The binder covers a patch of an Acidihalobacter globin made of a long, glycine- and proline-rich loop and the helices beside it. It is a nanobody, a single antibody domain with binding loops called CDR1, CDR2 and CDR3. All structures and binding effects here are computed estimates that only experiments could confirm.

Target: MPTRRLNPLCDRIGRENVERVIAEFYLLLRSDDLLSPFFVDLKNPAEHERRIVEYWWIAMGGKPLGAPVETGMVSVHAGLGLTAAHFERWLELFRKTLDSSLDPPLAKAWMIMAGGVAARLRSALAIV

Starting nanobody: EVQLVESGGGLVQAGGSLRLSCVASGISIRNDLLAWYRQPPGNERDWVATISAEYTSYADSVKGRFTVSRDNAKNTLYLQMNSLEPEDTATYYCWDDFYNIWGQGTLVTVSS

Predicted complex (target, then binder):
Amino acid sequence: MPTRRLNPLCDRIGRENVERVIAEFYLLLRSDDLLSPFFVDLKNPAEHERRIVEYWWIAMGGKPLGAPVETGMVSVHAGLGLTAAHFERWLELFRKTLDSSLDPPLAKAWMIMAGGVAARLRSALAIV
Amino acid sequence: EVQLVESGGGLVQAGGSLRLSCVASGISIRNDLLAWYRQPPGNERDWVATISAEYTSYADSVKGRFTVSRDNAKNTLYLQMNSLEPEDTATYYCWDDFYNIWGQGTLVTVSS
């Protein structure tokens, strides 16, 4: 049997679909009663969304193309007063976006990854 | 305490090799986006190499000469530096993206 090529999740979803999912997700975040206060005063929302796209691209198996775009998950979220309810709402909105935007196997794969990232961040911030 | 600690720096003649280590404690760096940076004397910190779960990436100035790797069991990031040049003289730092933490650095001096 010939060696099969790895087909990472980022390539299966495709760059344009990753960008669209993040854009649609951020529309939901900015209109959500609980989460919008964290996003209404961003200086450059388009640049922020591009950084989020790059984060997920790499997390889904994409190749880093140069110096890393700093995410700083723990440091960026520290001191914001986040609670378990914030994490639960974030995941709910992300799941809704994925389910409405992608074929079910792709939405499920990305959602599992997002759940893992959220759980690790929540643990690192000591949020019960 | 969460720390990154670099070691392995020193004085080496041009054309020589060194291997730097960056040991993490208090956290796991397993599969994190990690990077090496360097700060030449009197200059800004420059990116050297990045490692993600599946890929590596290098600054043009070090491609073919430097190799970044990790050992998840030892919670350690490495930088193998070959064919060293005087321009590689710098303090080398490791960095973990998820925590946004830096080590204190290890000095590499390459003499002609």

Numbering runs sequentially along each chain, not by an antibody scheme. Initially, the binder's CDR1 meets target Arg120, CDR2 lies against target Gly61 to Pro64, and CDR3 follows the target from Pro68 to Ser75. Each step mutates the working design, the best so far.

## Step 1: Positions 54, 98 and 99

Would a binder with Glu54 to Asp, Phe98 to Glu and Tyr99 to Asn improve on the start?

Result: No, a large predicted setback. No reliable pose emerges. Phe98 lay against target Met73, Val74, Arg120 and Leu121, and Tyr99 against Val74. Polar replacements plausibly suit this greasy patch poorly.

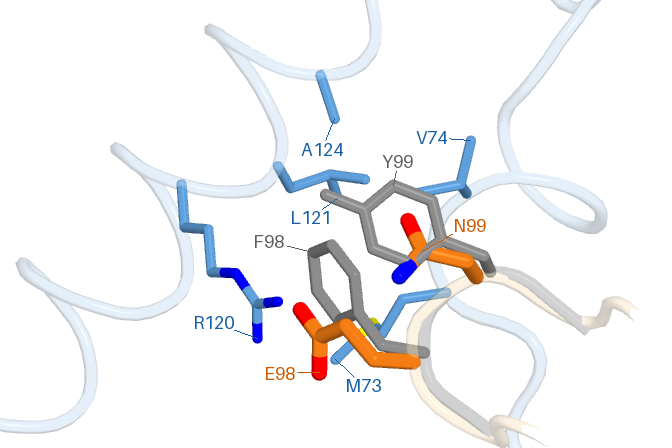
Phe98 to Glu and Tyr99 to Asn overlaid on the earlier pose near target Val74 and Leu121, with old side chains gray, new ones orange and target residues blue. These views use one predicted model apiece and draw its polar contacts as dashes; some don't hold up in repeat predictions, and the text doesn't count them.

## Step 2: Positions 52, 55 and 98

What is the expected effect of Ser52 to Asn, Tyr55 to Ser and Phe98 to Ala?

Result: Much weaker predicted binding. The binder cannot be placed with confidence. It gives up the ring covering target Gly61 to Pro64 and the ring beside Leu121, probably too much nonpolar surface.

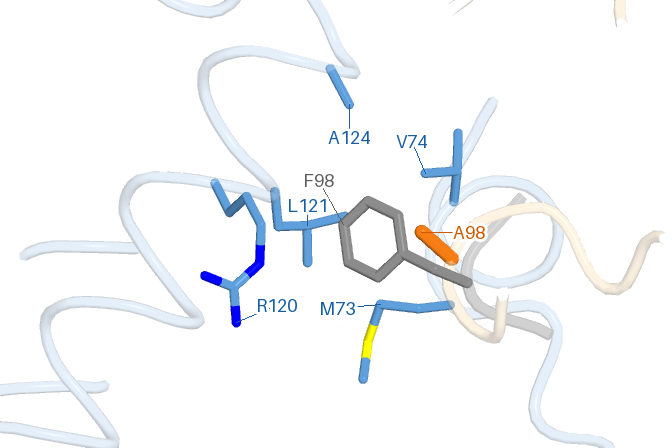
Phe98 to Ala near target Met73, Val74 and Leu121.

## Step 3: Positions 32, 52 and 97

Is binding diminished by Asp32 to Tyr, Ser52 to Trp and Asp97 to Met?

Result: Yes, sharply, in the prediction. The pose is again uncertain. Asp32 formed a salt bridge with target Arg120, and Asp97 hydrogen-bonded to Thr71 and Gly72. Losing these acidic side chains, or crowding position 52, could be responsible.

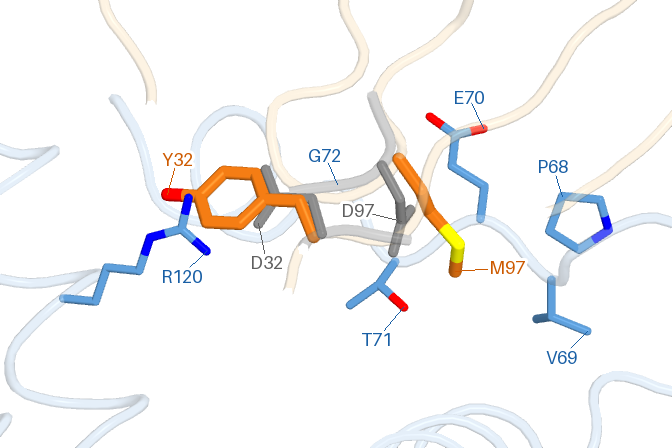
Asp97 to Met and Asp32 to Tyr overlaid on the earlier pose near target Thr71 and Arg120.

## Step 4: Positions 50, 52 and 97

Would adopting Thr50 to Ser, Ser52 to Arg and Asp97 to Glu help?

Result: No, a predicted setback. The binder shifts: Ser50 lacks threonine's contact with target Pro64, and Arg52 reaches Ala59. The longer Glu97 rests on target Tyr55 without aspartate's hydrogen bonds, a possible cost.

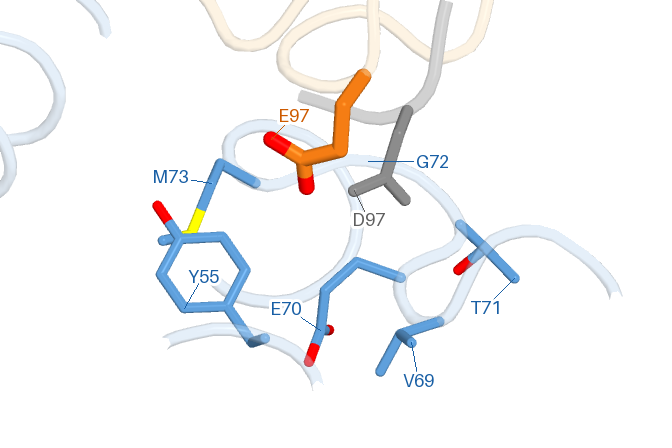
Asp97 to Glu near target Tyr55, Thr71 and Gly72.

## Step 5: Positions 52 and 54

How should Ser52 to Thr and Glu54 to Val affect binding?

Result: They are expected to enhance it. Serine only grazed target Ile58 and Pro64, whereas threonine, with its extra methyl, settles against both. Val54 meets target Gly61, where glutamate had no lasting contact. Both add modest nonpolar surface and enter the working design.

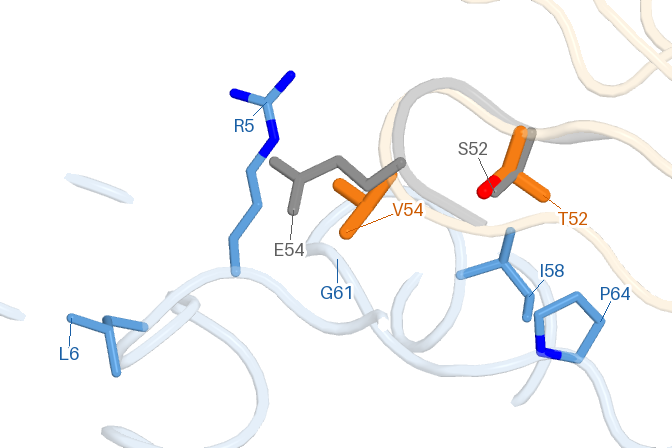
Glu54 to Val and Ser52 to Thr near target Ile58, Gly61 and Pro64.

## Step 6: Position 98

Does Phe98 to Met diminish binding?

Result: No, predicted binding is enhanced. Methionine keeps the same neighbors and the backbone hydrogen bonds to target Met73 and Val74. The pose shifts, however: binder Leu33 leaves target Pro68 for Tyr55 and Ile58, and binder Trp47 trades Gly66 and Ala67 for Lys63. A flexible side chain may permit better seating. Met98 is carried forward.

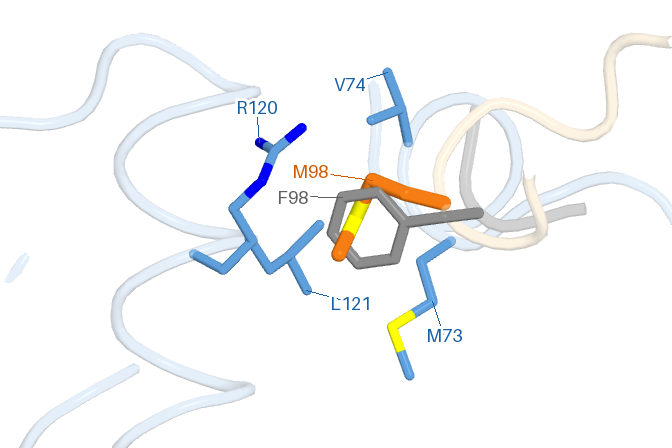
Phe98 to Met among target Met73, Val74, Arg120 and Leu121.

## Step 7: Positions 31, 34 and 57

Would Asn31 to Gly, Leu34 to Met and Ser57 to Thr improve the working design?

Result: Yes, a predicted improvement. Position 57 exchanges a hydrogen bond to the backbone of target Gly61 for packing against it. Positions 31 and 34 make no lasting target contact before or after, so the source of the gain is unclear. All three are kept.

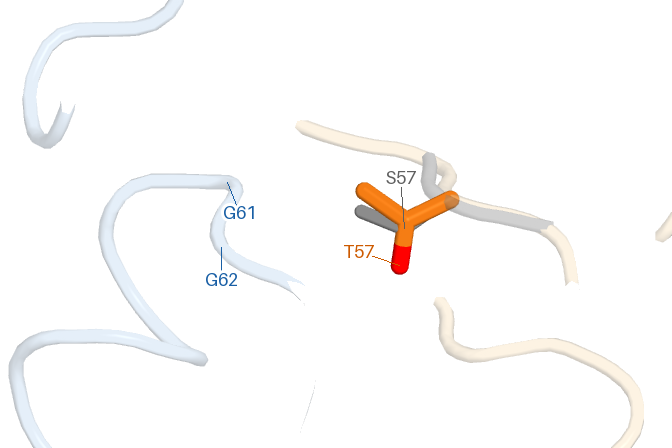
Ser57 to Thr beside target Gly61 and Gly62.

## Step 8: Position 98

What should we expect from Met98 to Phe?

Result: Diminished predicted binding. The ring retains methionine's contacts, but the binder slips back, with Leu33 leaving target Tyr55 and Ala59 for Pro68. This supports the idea that position 98 steers the whole pose. Methionine stays.

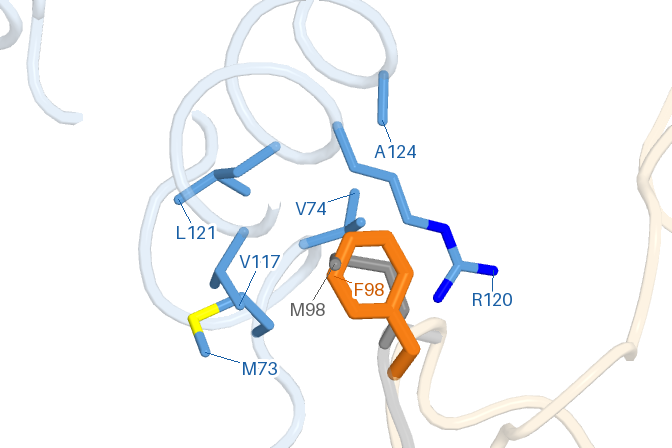
Met98 to Phe near target Met73, Val74 and Leu121.

## Step 9: Positions 99 and 100

Do Tyr99 to Ser and Asn100 to Arg weaken binding?

Result: Yes, predicted binding falls. Little Ser99 loses tyrosine's contact with target Val74. Arg100 moves from target Glu70 to Thr71 and Gly72, forming no salt bridge that might compensate.

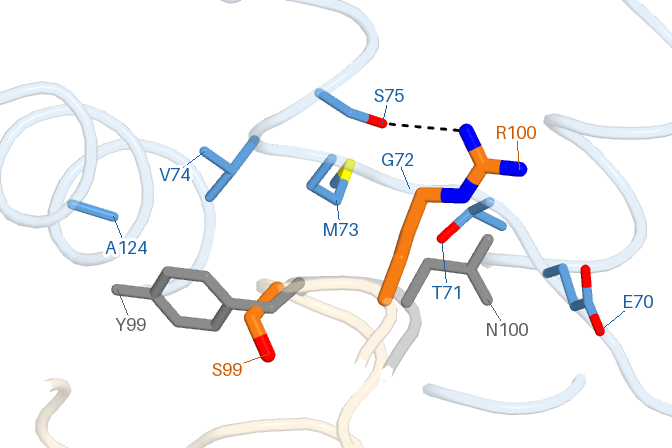
Asn100 to Arg and Tyr99 to Ser near target Glu70 and Val74.

## Step 10: Positions 29, 33 and 99

Would switching to a variant with Ile29 to Tyr, Leu33 to Tyr and Tyr99 to Arg pay off?

Result: No, a large predicted setback. Tyr29 loses a faint contact with target Arg120, and Tyr33 keeps target Tyr55 and Ile58 but loses Ala59. Arg99 still meets target Val74, bringing charge to a nonpolar spot. These small contact changes hardly explain so large a drop.

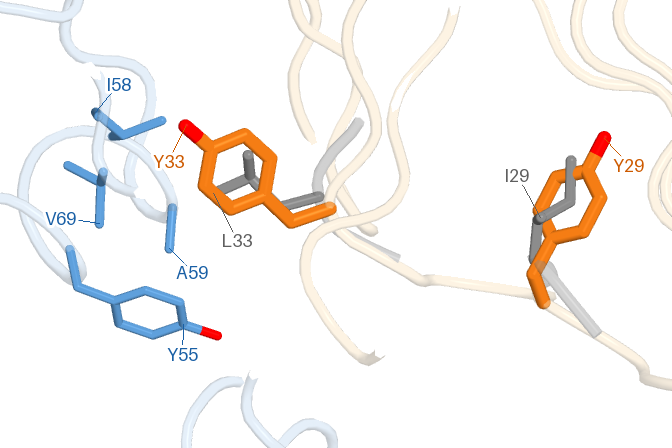
Leu33 to Tyr and Ile29 to Tyr, with target Tyr55, Ile58 and Ala59.

## Step 11: Position 33

What is the expected effect of Leu33 to Phe alone?

Result: It is expected to diminish binding. The ring keeps target Tyr55 and Ala59 but loses Ile58. Despite new contacts elsewhere, binder Thr52 loses its hydrogen bond to Ala59, and binder Trp95 leaves Pro68. Branched leucine seems to fit this helix better than a flat ring.

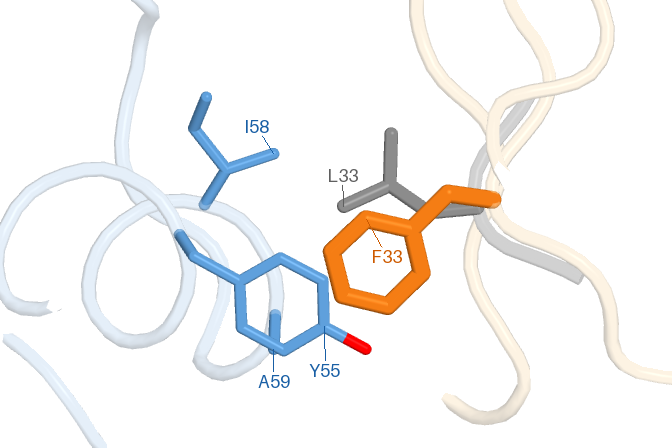
Leu33 to Phe against target Tyr55, Ile58 and Ala59.

## Step 12: Positions 97 and 100

Is binding reduced by Asp97 to Thr and Asn100 to Leu?

Result: Yes, a steep fall is predicted. Thr97 swaps hydrogen bonds to target Thr71 and Gly72 for a backbone bond to Met73, and binder Trp95 loses Pro68. Leu100 spreads over target Glu70 to Gly72, a polar stretch that may not reward it.

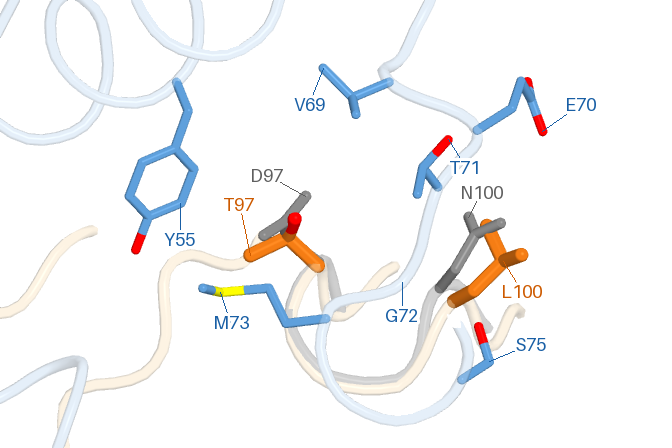
Asp97 to Thr and Asn100 to Leu along target Glu70 to Met73.

## Step 13: Positions 28 and 97

Would Ser28 to Thr with Asp97 to Asn be an upgrade?

Result: No, a lateral change in the prediction. Thr28 loses the hydrogen bond to target Arg120. Asn97 stays against target Tyr55 and bonds to the backbone of Val69 in place of Thr71 and Gly72. Size and polarity may matter more here than charge. Neither mutation is kept.

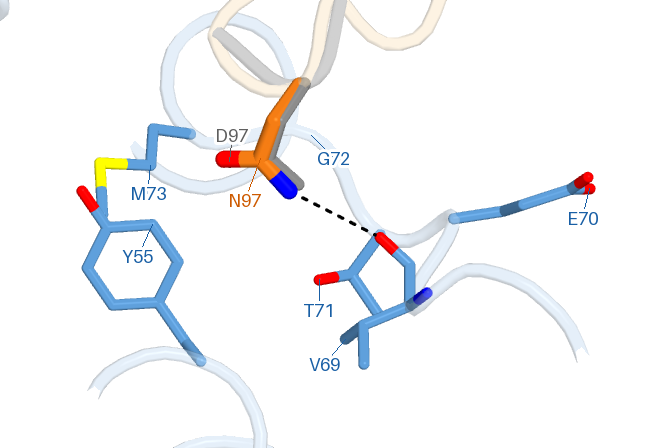
Asp97 to Asn near target Tyr55, Val69 and Thr71.

## Step 14: Position 57

What should Thr57 to Leu do to binding?

Result: It is expected to have little effect. Leucine extends the contact from target Gly61 to Gly62, and binder Thr52 gains Ile58, but binder Leu33 and Thr52 lose interactions with Ala59. These changes may cancel, and threonine stays.

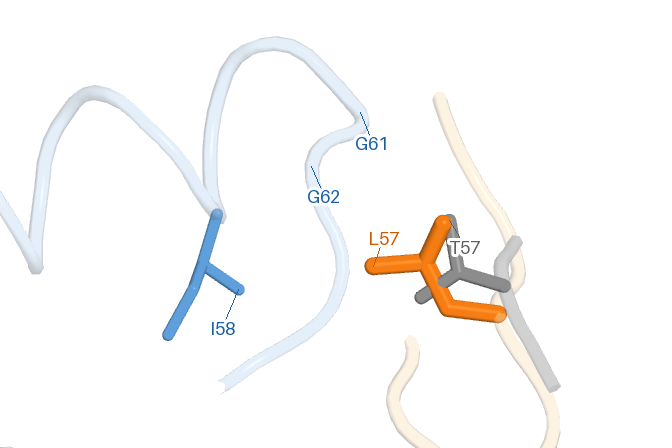
Thr57 to Leu beside target Gly61 and Gly62.

## Step 15: Positions 55 and 97

Is binding diminished with Tyr55 to Asn and Asp97 to Leu?

Result: Yes, it is predicted to weaken. The binder's Tyr55 lay against target Pro8, Leu9, Met60 and Gly61, hydrogen-bonding to the Leu9 backbone. The shorter asparagine reaches only Ala59 and Gly61. Leu97 loses aspartate's hydrogen bonds, and the two chains' Lys63 residues bring positive charges close together. Any of these could contribute.

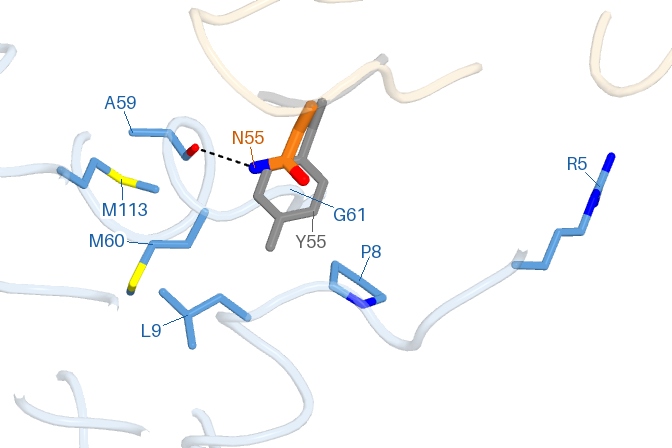
Tyr55 to Asn near target Pro8, Leu9 and Met60.

## Step 16: Positions 28, 33 and 55

Would Ser28 to Trp, Leu33 to Trp and Tyr55 to Asn make a better binder?

Result: No, a large predicted setback. No dependable pose is found. Bulky rings replace the serine beside target Arg120 and the leucine on Ile58, while the ring near Leu9 disappears. Crowding and lost packing are both plausible causes.

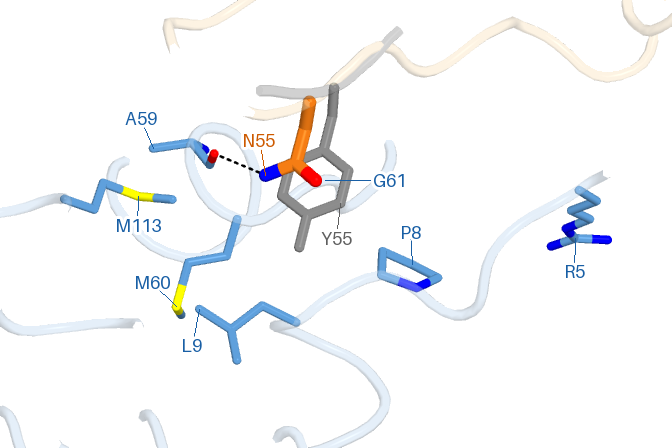
Tyr55 to Asn, with target Leu9, Met60 and Gly61.

## What the target wants

The best design is the one from step 7, carrying Asn31 to Gly, Leu34 to Met, Ser52 to Thr, Glu54 to Val, Ser57 to Thr and Phe98 to Met. It is predicted to bind far better than the start, with a confidently modelled interface.

Final nanobody: EVQLVESGGGLVQAGGSLRLSCVASGISIRGDLMAWYRQPPGNERDWVATITAVYTTYADSVKGRFTVSRDNAKNTLYLQMNSLEPEDTATYYCWDDMYNIWGQGTLVTVSS

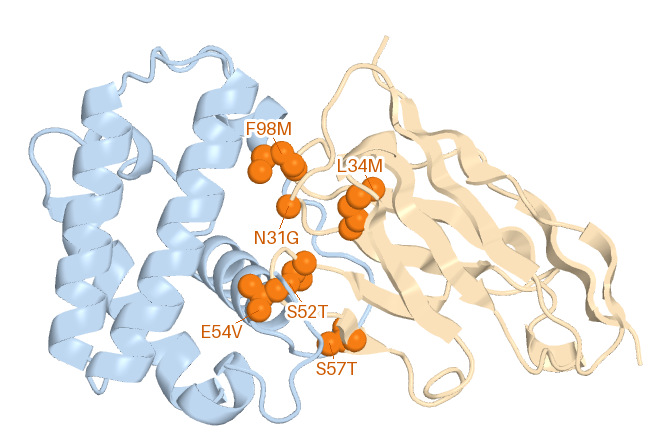
The final complex, with target pale blue, binder pale orange and mutated side chains as orange spheres.

The predictions favor nonpolar side chains of the right shape. Single mutations give the clearest evidence: methionine beats phenylalanine at binder position 98, against target Met73, Val74 and Leu121, and leucine beats phenylalanine at 33, against target Tyr55, Ile58 and Ala59. Position 57 accepts threonine or leucine.

Combined mutations suggest, less firmly, keeping binder Tyr55 against target Pro8 and Leu9, binder Tyr99 against Val74, compact threonine and valine at 52 and 54, and a short polar aspartate or asparagine at 97. The binder's Asp32 and Asp60 add salt bridges to target Arg120 and Lys63, while its Tyr37, Trp47, Trp95 and Trp102 cover the loop's prolines.

The predictions disfavor aromatic rings at 33 and variants that put charge or tiny side chains at 98 and 99, shrink 55, or lengthen 97 or remove its polarity.